The target is a single-stranded DNA-binding protein from Acidimicrobiaceae.

Target sequence: MRSNTTTTMTAAMAASRQSRGESVNQVTLIGRLISSPDLRETPSGKHVTTVRIAVQAGYHSGFFDVVLWGQAAEFATRYLTKGRLVYVAGRLNSRQWHATDASTRRTVEIVANRLQALSRKSAPAAPAA

Starting nanobody, numbered sequentially along its chain: QVQLVESGGGLVQAGGTLKLSCAASGSIANIQVMAWYRQAPGKQRELVASISLGGSTYYADSVKGRFTISKDNAENTLYLRMNSLKPEDTAVYYCKALQLLRGSSAEYWGQGTQVTVSS

Computed backbone of the complex, before any changes:
């Protein structure tokens, strides 16, 4: 990684991209479904499911809501069940909503762009929580 | 190869109640969502209510608190109980079923049942 025209231009392009406010929003997790997916339909007729996955985090399990759309939602609902080990890649989505008491509430969820069932020797996993 | 047959529509005065039924028959395995849509003259078809196989429900804001969707899994029949009907509820009501297939999905629609609410 020593200086030449290509290296210098690459660094300058990276710096320029950062100065234009480019953000990074990526998450990758491996975890187990703690419930079976249940497909829903939105008002616009799109298909969605939200699944919760348990991911080991030190002494505690972390629980993350993963939103799946379209064919991924249909696949998950058709073929995945509680306890299945999955790979998830996606982004965090910070969503705001108004509760009945007029307060503003915020929920963070993962919107998946990839979901993959992992093949492992089947053994019932202990509950993550 | 799912057939949906709606019934229970008709003419009712404002404030009245109707119960729509949608009987599903044929190859009904793996129906994951059932829903009621409606289409008023000159308007686009809109989702009224839906119910998932797991029992999760959705209601459009315009009907929330007045309409109740339910499903009898033993009879494979979807219901919409409509209370406190308003002239704005006048539309053709359609039953929809979403079936998950191997690697794809299929949507099925009934022929519709007319609901007319007079003032």
């Amino acid at each position: 990684m020593r200086s030449n025209t290509t290296t210098t231009m690459t660094a300058a392009m990276a710096a320029s991209r950062q100065s234009r406010g480019e953000s990074v929003n990526q998450v990758t997790l491996i975890g187990r479904l703690i419930s079976s997916p249940d497909l829903r339909e939105t008002p616009s007729g799109k298909h969605v499911t939200t699944v919760r996955i348990a991911v080991q985090a030190g002494y505690h399990s972390g629980f993350f809501d993963v939103v799946l759309w379209g064919q991924a939602a249909e696949f998950a609902t058709r073929y995945l069940t509680k306890g299945r080990l999955v790979y998830v890649a996606g982004r965090l989505n910070s969503r705001q909503w108004h509760a009945t008491d007029a307060s503003t509430r915020r929920t963070v969820e993962i919107v998946a762009n990839r979901l993959q069932a992992l093949s492992r020797k089947s053994a019932p996993a202990a509950p993550a929580a | 190869q799912v057939q949906l047959v709606e019934s229970g529509g008709g003419l009712v005065q404002a404030g009245g109640t109707l119960k729509l039924s949608c009987a599903a028959s044929g190859s009904i395995a793996n129906i994951q969502v059932m829903a009621w849509y409606r289409q008023a003259p000159g308007k686009q078809r809109e989702l009224v209510a839906s119910i998932s196989l797991g029992g999760s429900t959705y209601y459009a804001d315009s009907v929330k608190g007045r309409f109740t969707i339910s499903k009898d899994n033993a009879e494979n029949t979807l219901y919409l109980r409509m209370n406190s009907l308003k002239p704005e509820d006048t539309a053709v009501y359609y039953c929809k079923a979403l079936q998950l297939l191997r690697g794809s999905s299929a949507e099925y629609w009934g022929q519709g049942t007319q609901v007319t609410v007079s003032s």

All structures and binding changes here are a computer model's predictions, not laboratory measurements.

Problem: What does aspartate in place of Asn30 do in the binder's CDR1 loop?

Solution: The prediction is about level, so the starting design remains the incumbent, the best so far and the base for the next mutant. Neither side chain holds a steady contact with the target. Elsewhere, binder Leu100 loses touch with target Arg78, and binder Glu107 no longer sits near the like charge of target Glu41.

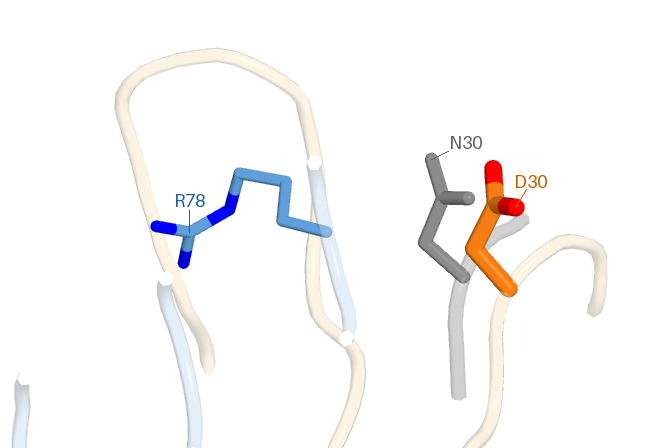
Aspartate (new, orange) in place of Asn30 (old, gray), with target Arg78 in blue. The close-ups each come from a single predicted structure, whose polar contacts are dashed; the description keeps to bonds found in a majority of the models.

Problem: How does glutamine in place of Gly54 fare in the binder's CDR2?

Solution: It comes out ahead in the prediction and becomes the incumbent. Glycine offers only a backbone hydrogen bond to target Asp38. Glutamine keeps that bond, rests against Asp38 and adds a hydrogen bond to the backbone of target Pro37. The gain may come from having a side chain to cover this target loop.

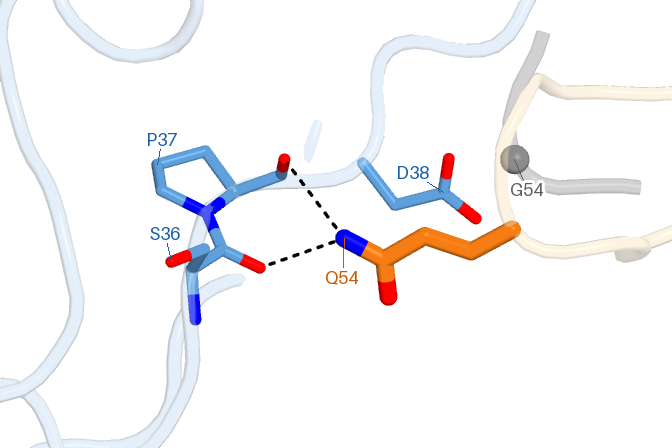
Glutamine in place of Gly54, with target Ser36, Pro37 and Asp38.

Problem: What happens with lysine in place of Leu100, in the binder's CDR3?

Solution: The mutant falls far behind in the prediction and is dropped. Leucine lies against Glu74 and Thr77 on a target helix, while the lysine version cannot be placed reliably. A charged tip is probably costly on a patch that a nonpolar side chain had covered.

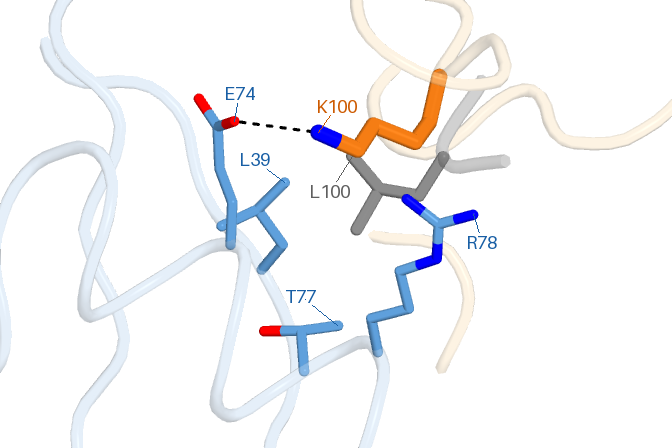
Lysine in place of Leu100, with target Leu39, Glu74, Thr77 and Arg78.

Problem: What comes of alanine in place of Ser52, in the binder's CDR2?

Solution: The prediction puts it far behind, so serine stays. Its hydroxyl forms a hydrogen bond with target Asp38. Alanine lacks just that hydroxyl, and the model no longer settles on a binding arrangement, which suggests the bond is an anchor.

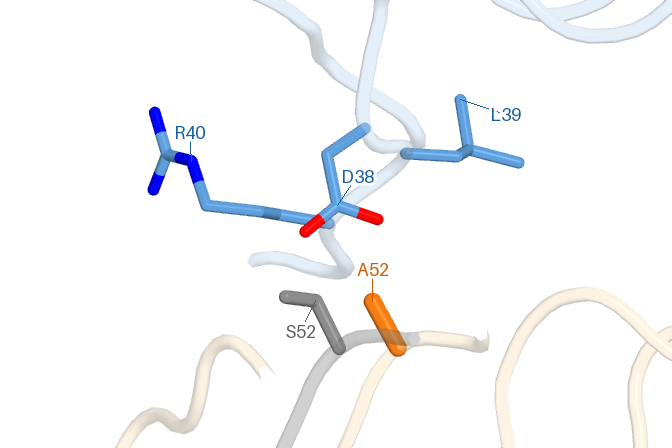
Alanine in place of Ser52, with target Asp38, Leu39 and Arg40.

Problem: How does the binder respond to aspartate in place of Leu98, in CDR3?

Solution: This swap lands far behind in the prediction and is discarded. Leucine leans on His47 in a target strand, and with aspartate the modelled complex becomes uncertain. Losing a nonpolar contact while bringing a negative charge near target Glu41 is a plausible cause.

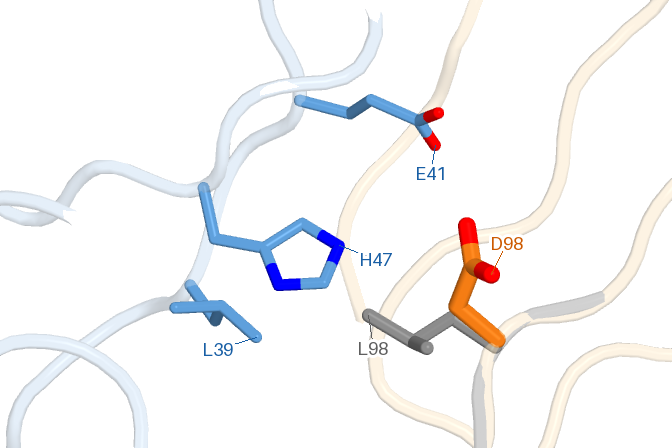
Aspartate in place of Leu98, overlaid on the earlier pose, with target Leu39, Glu41 and His47.

Problem: What about arginine in place of Leu53, in the binder's CDR2?

Solution: Arginine comes out ahead in the prediction and joins Gln54 in the incumbent. Old and new side chains both only graze target Asp38. Meanwhile, binder Tyr58 gains contact with target Thr42, and Gln54 gives up its bond to target Pro37. A positive charge near Asp38 may help, but the contacts do not clearly explain the gain.

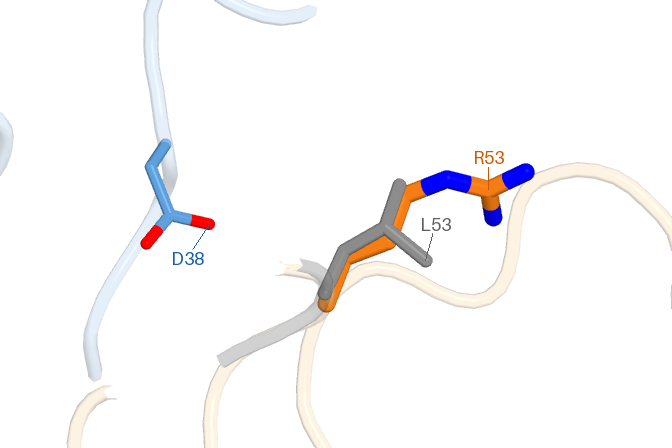
Arginine in place of Leu53, with target Asp38.

Problem: Where does isoleucine in place of Ser104, in CDR3, leave the binder?

Solution: It is roughly tied in the prediction, and the incumbent stands. Either residue bonds to target Arg78 through its backbone, so the side chain may matter little. New hydrogen bonds from binder Ser105 to target Glu74 and Arg78 bring no clear advantage.

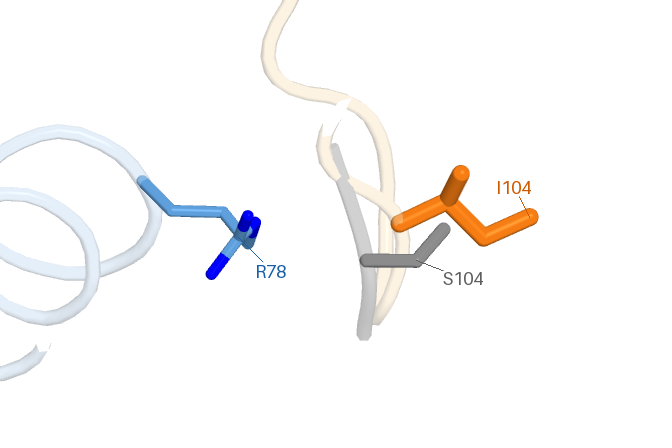
Isoleucine in place of Ser104, with target Arg78.

Problem: What is the effect of leucine in place of Val33, in the binder's CDR1?

Solution: The mutant comes out behind in the prediction, so valine is kept. Valine nestles against target Leu39 and Arg40, whereas leucine meets Glu41 instead. Binder Ser50 loses its bond to the Glu41 backbone, and binder Ser56 and Tyr58 lose contact with target Arg40 and Thr42 respectively. Although binder Gln54 regains its bond to target Pro37, the longer side chain seems to disturb the surrounding fit.

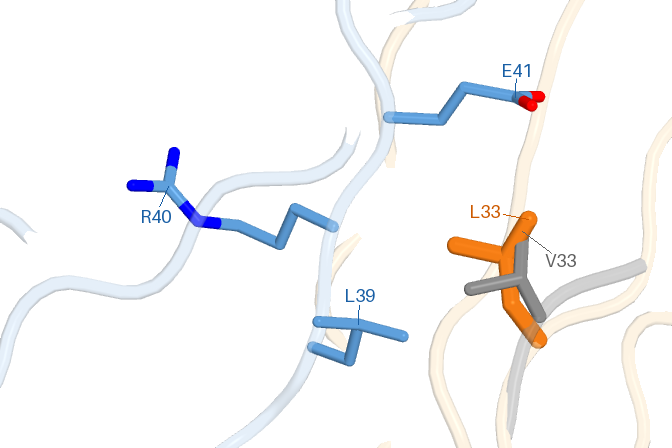
Leucine in place of Val33, with target Leu39, Arg40 and Glu41.

Problem: How does arginine in place of Ser52 compare, in the binder's CDR2?

Solution: It trails far behind in the prediction and is set aside. Serine's hydrogen bond to target Asp38 gives way to a complex the model cannot position with any certainty. Arginine could pair with aspartate in principle, but is probably too long for this space.

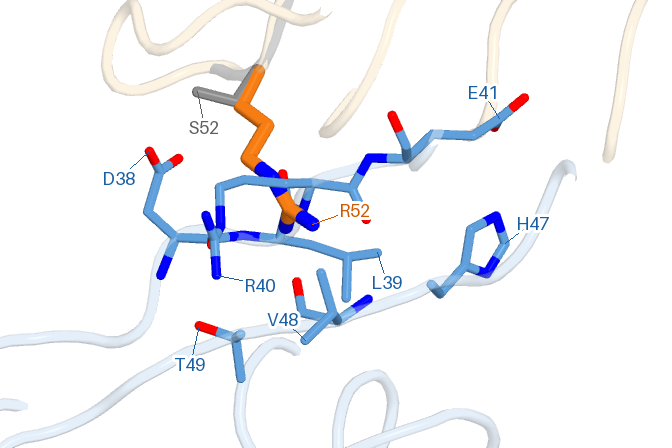
Arginine in place of Ser52, overlaid on the earlier pose, with target residues including Asp38, Arg40, Glu41 and His47.

Problem: What follows from aspartate in place of Ser50, in the binder's CDR2?

Solution: The two designs come out about even in the prediction, and serine stays. Serine bonds to the backbone of target Glu41. With aspartate the binder sits differently, touching target Pro43 and bonding to both the backbone and side chain of target Ser44. One arrangement appears to substitute for the other.

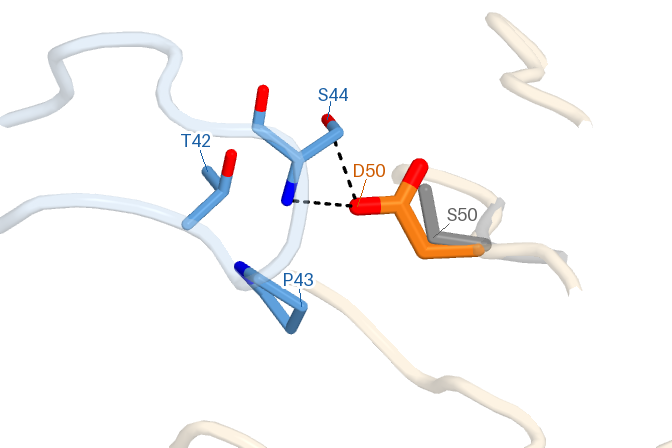
Aspartate in place of Ser50, with the old binder overlaid on the new pose beside target Thr42, Pro43 and Ser44.

Problem: What does tryptophan in place of Tyr59 do in the binder's CDR2?

Solution: The prediction hardly moves, and the swap is not kept. Both rings merely brush target Pro43, so the larger one presumably has little to work with.

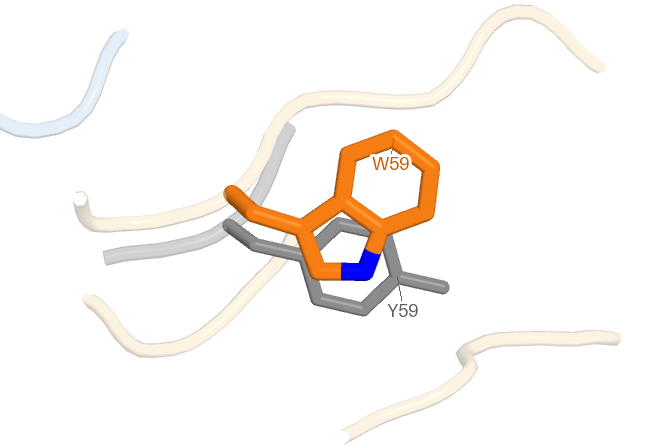
Tryptophan in place of Tyr59, with no target residue near enough to draw.

Problem: How does lysine in place of Tyr58 fare in the same binder loop?

Solution: It finishes far behind in the prediction, leaving the incumbent unchanged. Tyrosine forms a hydrogen bond with target Arg40 and lies along Arg40, Thr42 and Pro43. The lysine mutant has no dependable modelled position, perhaps because its positive charge is repelled by Arg40.

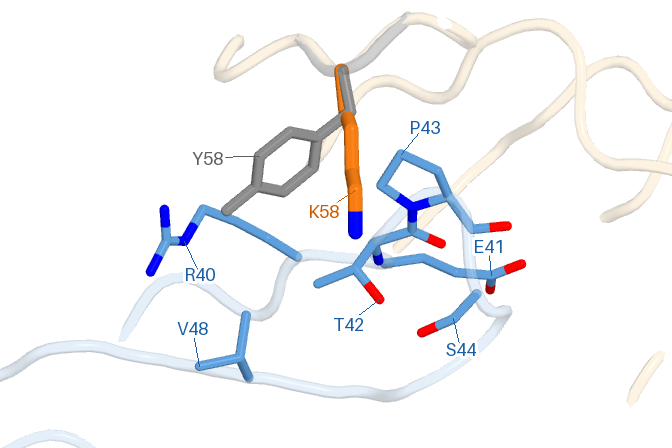
Lysine in place of Tyr58, overlaid on the earlier pose, with target residues including Arg40, Thr42 and Pro43.

Problem: What happens with methionine in place of Gln54, in the binder's CDR2?

Solution: The predicted result is close to a draw, so glutamine remains. Methionine keeps both the backbone hydrogen bond to target Asp38 and the close contact with it. This suggests that glutamine's amide matters less than a side chain of about that reach.

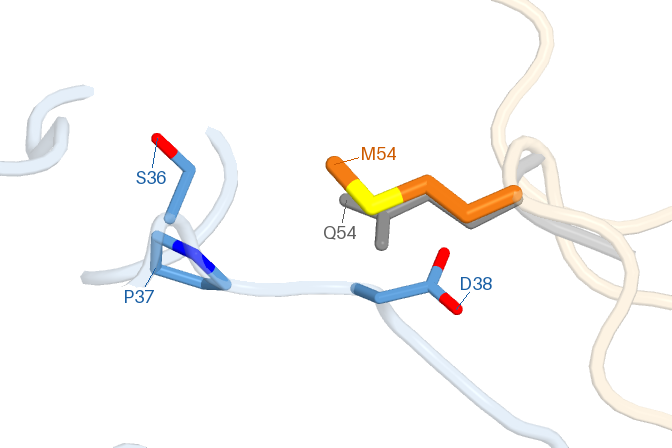
Methionine in place of Gln54, with target Ser36, Pro37 and Asp38.

Problem: What comes of asparagine in place of Ser52, in the binder's CDR2?

Solution: The prediction leaves it far behind, and serine is retained. Asparagine still bonds to target Asp38 and adds a bond to the Leu39 backbone, while binder Tyr37 and Ser105 gain contacts too. However, the links from binder Ser50 to target Glu41 and from binder Ser56 to target Arg40 disappear, as does binder Gln54's backbone bond to Asp38. With alanine and arginine also far behind, this position seems to need both a hydrogen bond and a very small side chain.

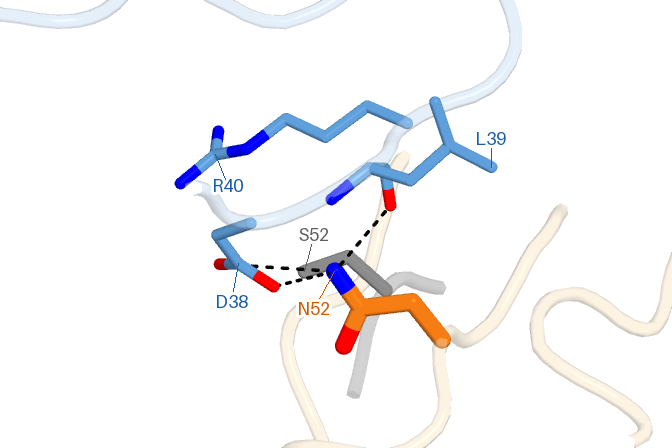
Asparagine in place of Ser52, with target Asp38, Leu39 and Arg40.

Problem: What about phenylalanine in place of Leu101, in the binder's CDR3?

Solution: Phenylalanine comes out behind in the prediction and is dropped. The backbone hydrogen bond to target Arg78 is present with either residue, so the contacts leave this loss unexplained.

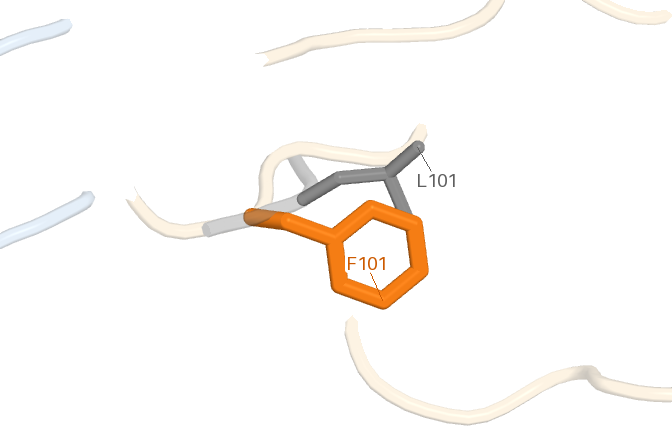
Phenylalanine in place of Leu101, with no target residue near enough to draw.

Problem: How does the binder respond to aspartate in place of Tyr58, in CDR2?

Solution: This mutant moves ahead in the prediction and becomes the incumbent, with Arg53 and Gln54 carried along. Tyrosine's hydrogen bond and broad contact across target Arg40, Thr42 and Pro43 are traded for a salt bridge with Arg40. Binder Leu47, in the framework, also gains contact with target Glu41. Given lysine's result here, complementing the charge of Arg40 seems more valuable than the ring.

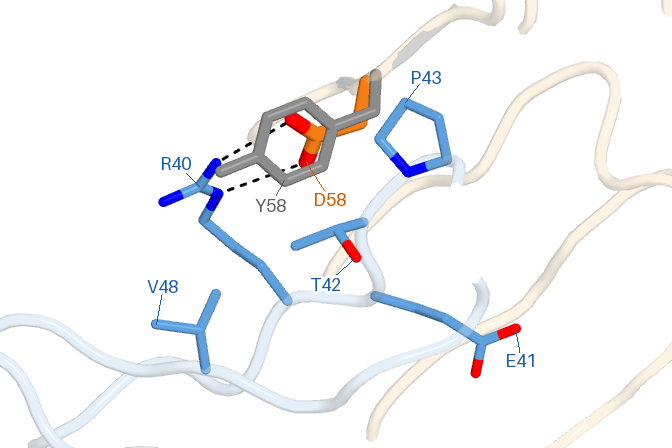
Aspartate in place of Tyr58, with target residues including Arg40, Glu41, Thr42 and Pro43.

Problem: What is the effect of tryptophan in place of Val33, in the binder's CDR1?

Solution: It comes out far behind in the prediction, and valine stays. Tryptophan keeps valine's contacts with target Leu39 and Arg40, reaches Glu41 and His47, and forms a hydrogen bond with His47. But the binder shifts: its Leu47 leaves target Glu41, its Leu100 leaves Glu74, and its Gly103 loses a backbone bond to Tyr79. As with leucine, extra bulk here appears to cost more elsewhere than it earns locally.

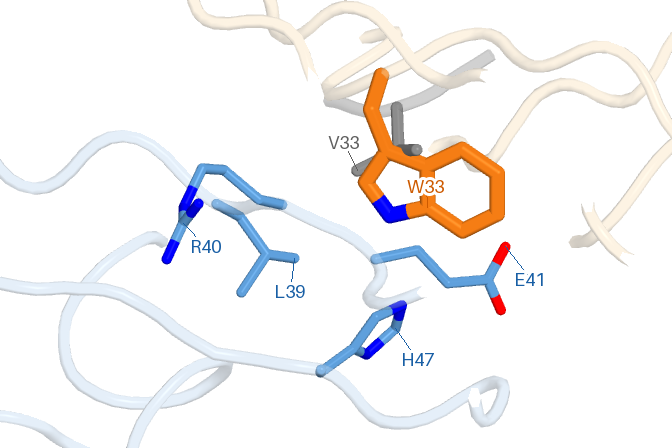
Tryptophan in place of Val33, with target Leu39, Arg40, Glu41 and His47.

The best design overall carries arginine in place of Leu53, glutamine in place of Gly54 and aspartate in place of Tyr58. It comes out far ahead of the start in the prediction, and the model is confident of its interface.

Final sequence: QVQLVESGGGLVQAGGTLKLSCAASGSIANIQVMAWYRQAPGKQRELVASISRQGSTDYADSVKGRFTISKDNAENTLYLRMNSLKPEDTAVYYCKALQLLRGSSAEYWGQGTQVTVSS

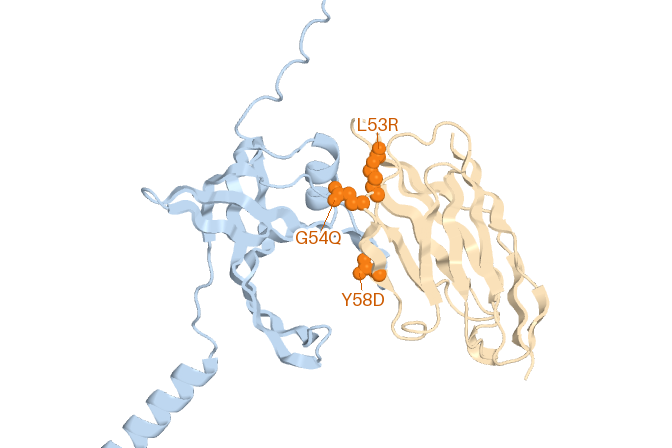
The whole final complex, with the target pale blue, the binder pale orange and the changed side chains Arg53, Gln54 and Asp58 as orange spheres.

The predictions favor a binder that grips the target's stretch from Asp38 to Pro43 and complements its alternating charges. Target Asp38 is best served by a small hydroxyl at binder Ser52 and a side chain such as glutamine or methionine at 54. Arginine is preferred to leucine at 53, for uncertain reasons. Target Arg40 suits an acidic residue at binder position 58, while target Glu41 takes a salt bridge from binder Lys96 and hydrogen bonds from Tyr37 and Ser50.

Around that polar core, the predictions favor modest nonpolar side chains on the binder: Val33 against target Leu39 and Arg40, Leu98 against His47, and Leu100 on the helix at Glu74, Thr77 and Arg78. The binder's CDR3 backbone at 101, 103 and 104 holds target Arg78 and Tyr79, with leucine preferred to phenylalanine at 101.

The binder swaps to avoid are extra bulk at 33, replacements for Ser52, lysine at 58 or 100, and aspartate at 98. In these models, a side chain that adds contacts of its own can still lose ground when those of its neighbors come apart.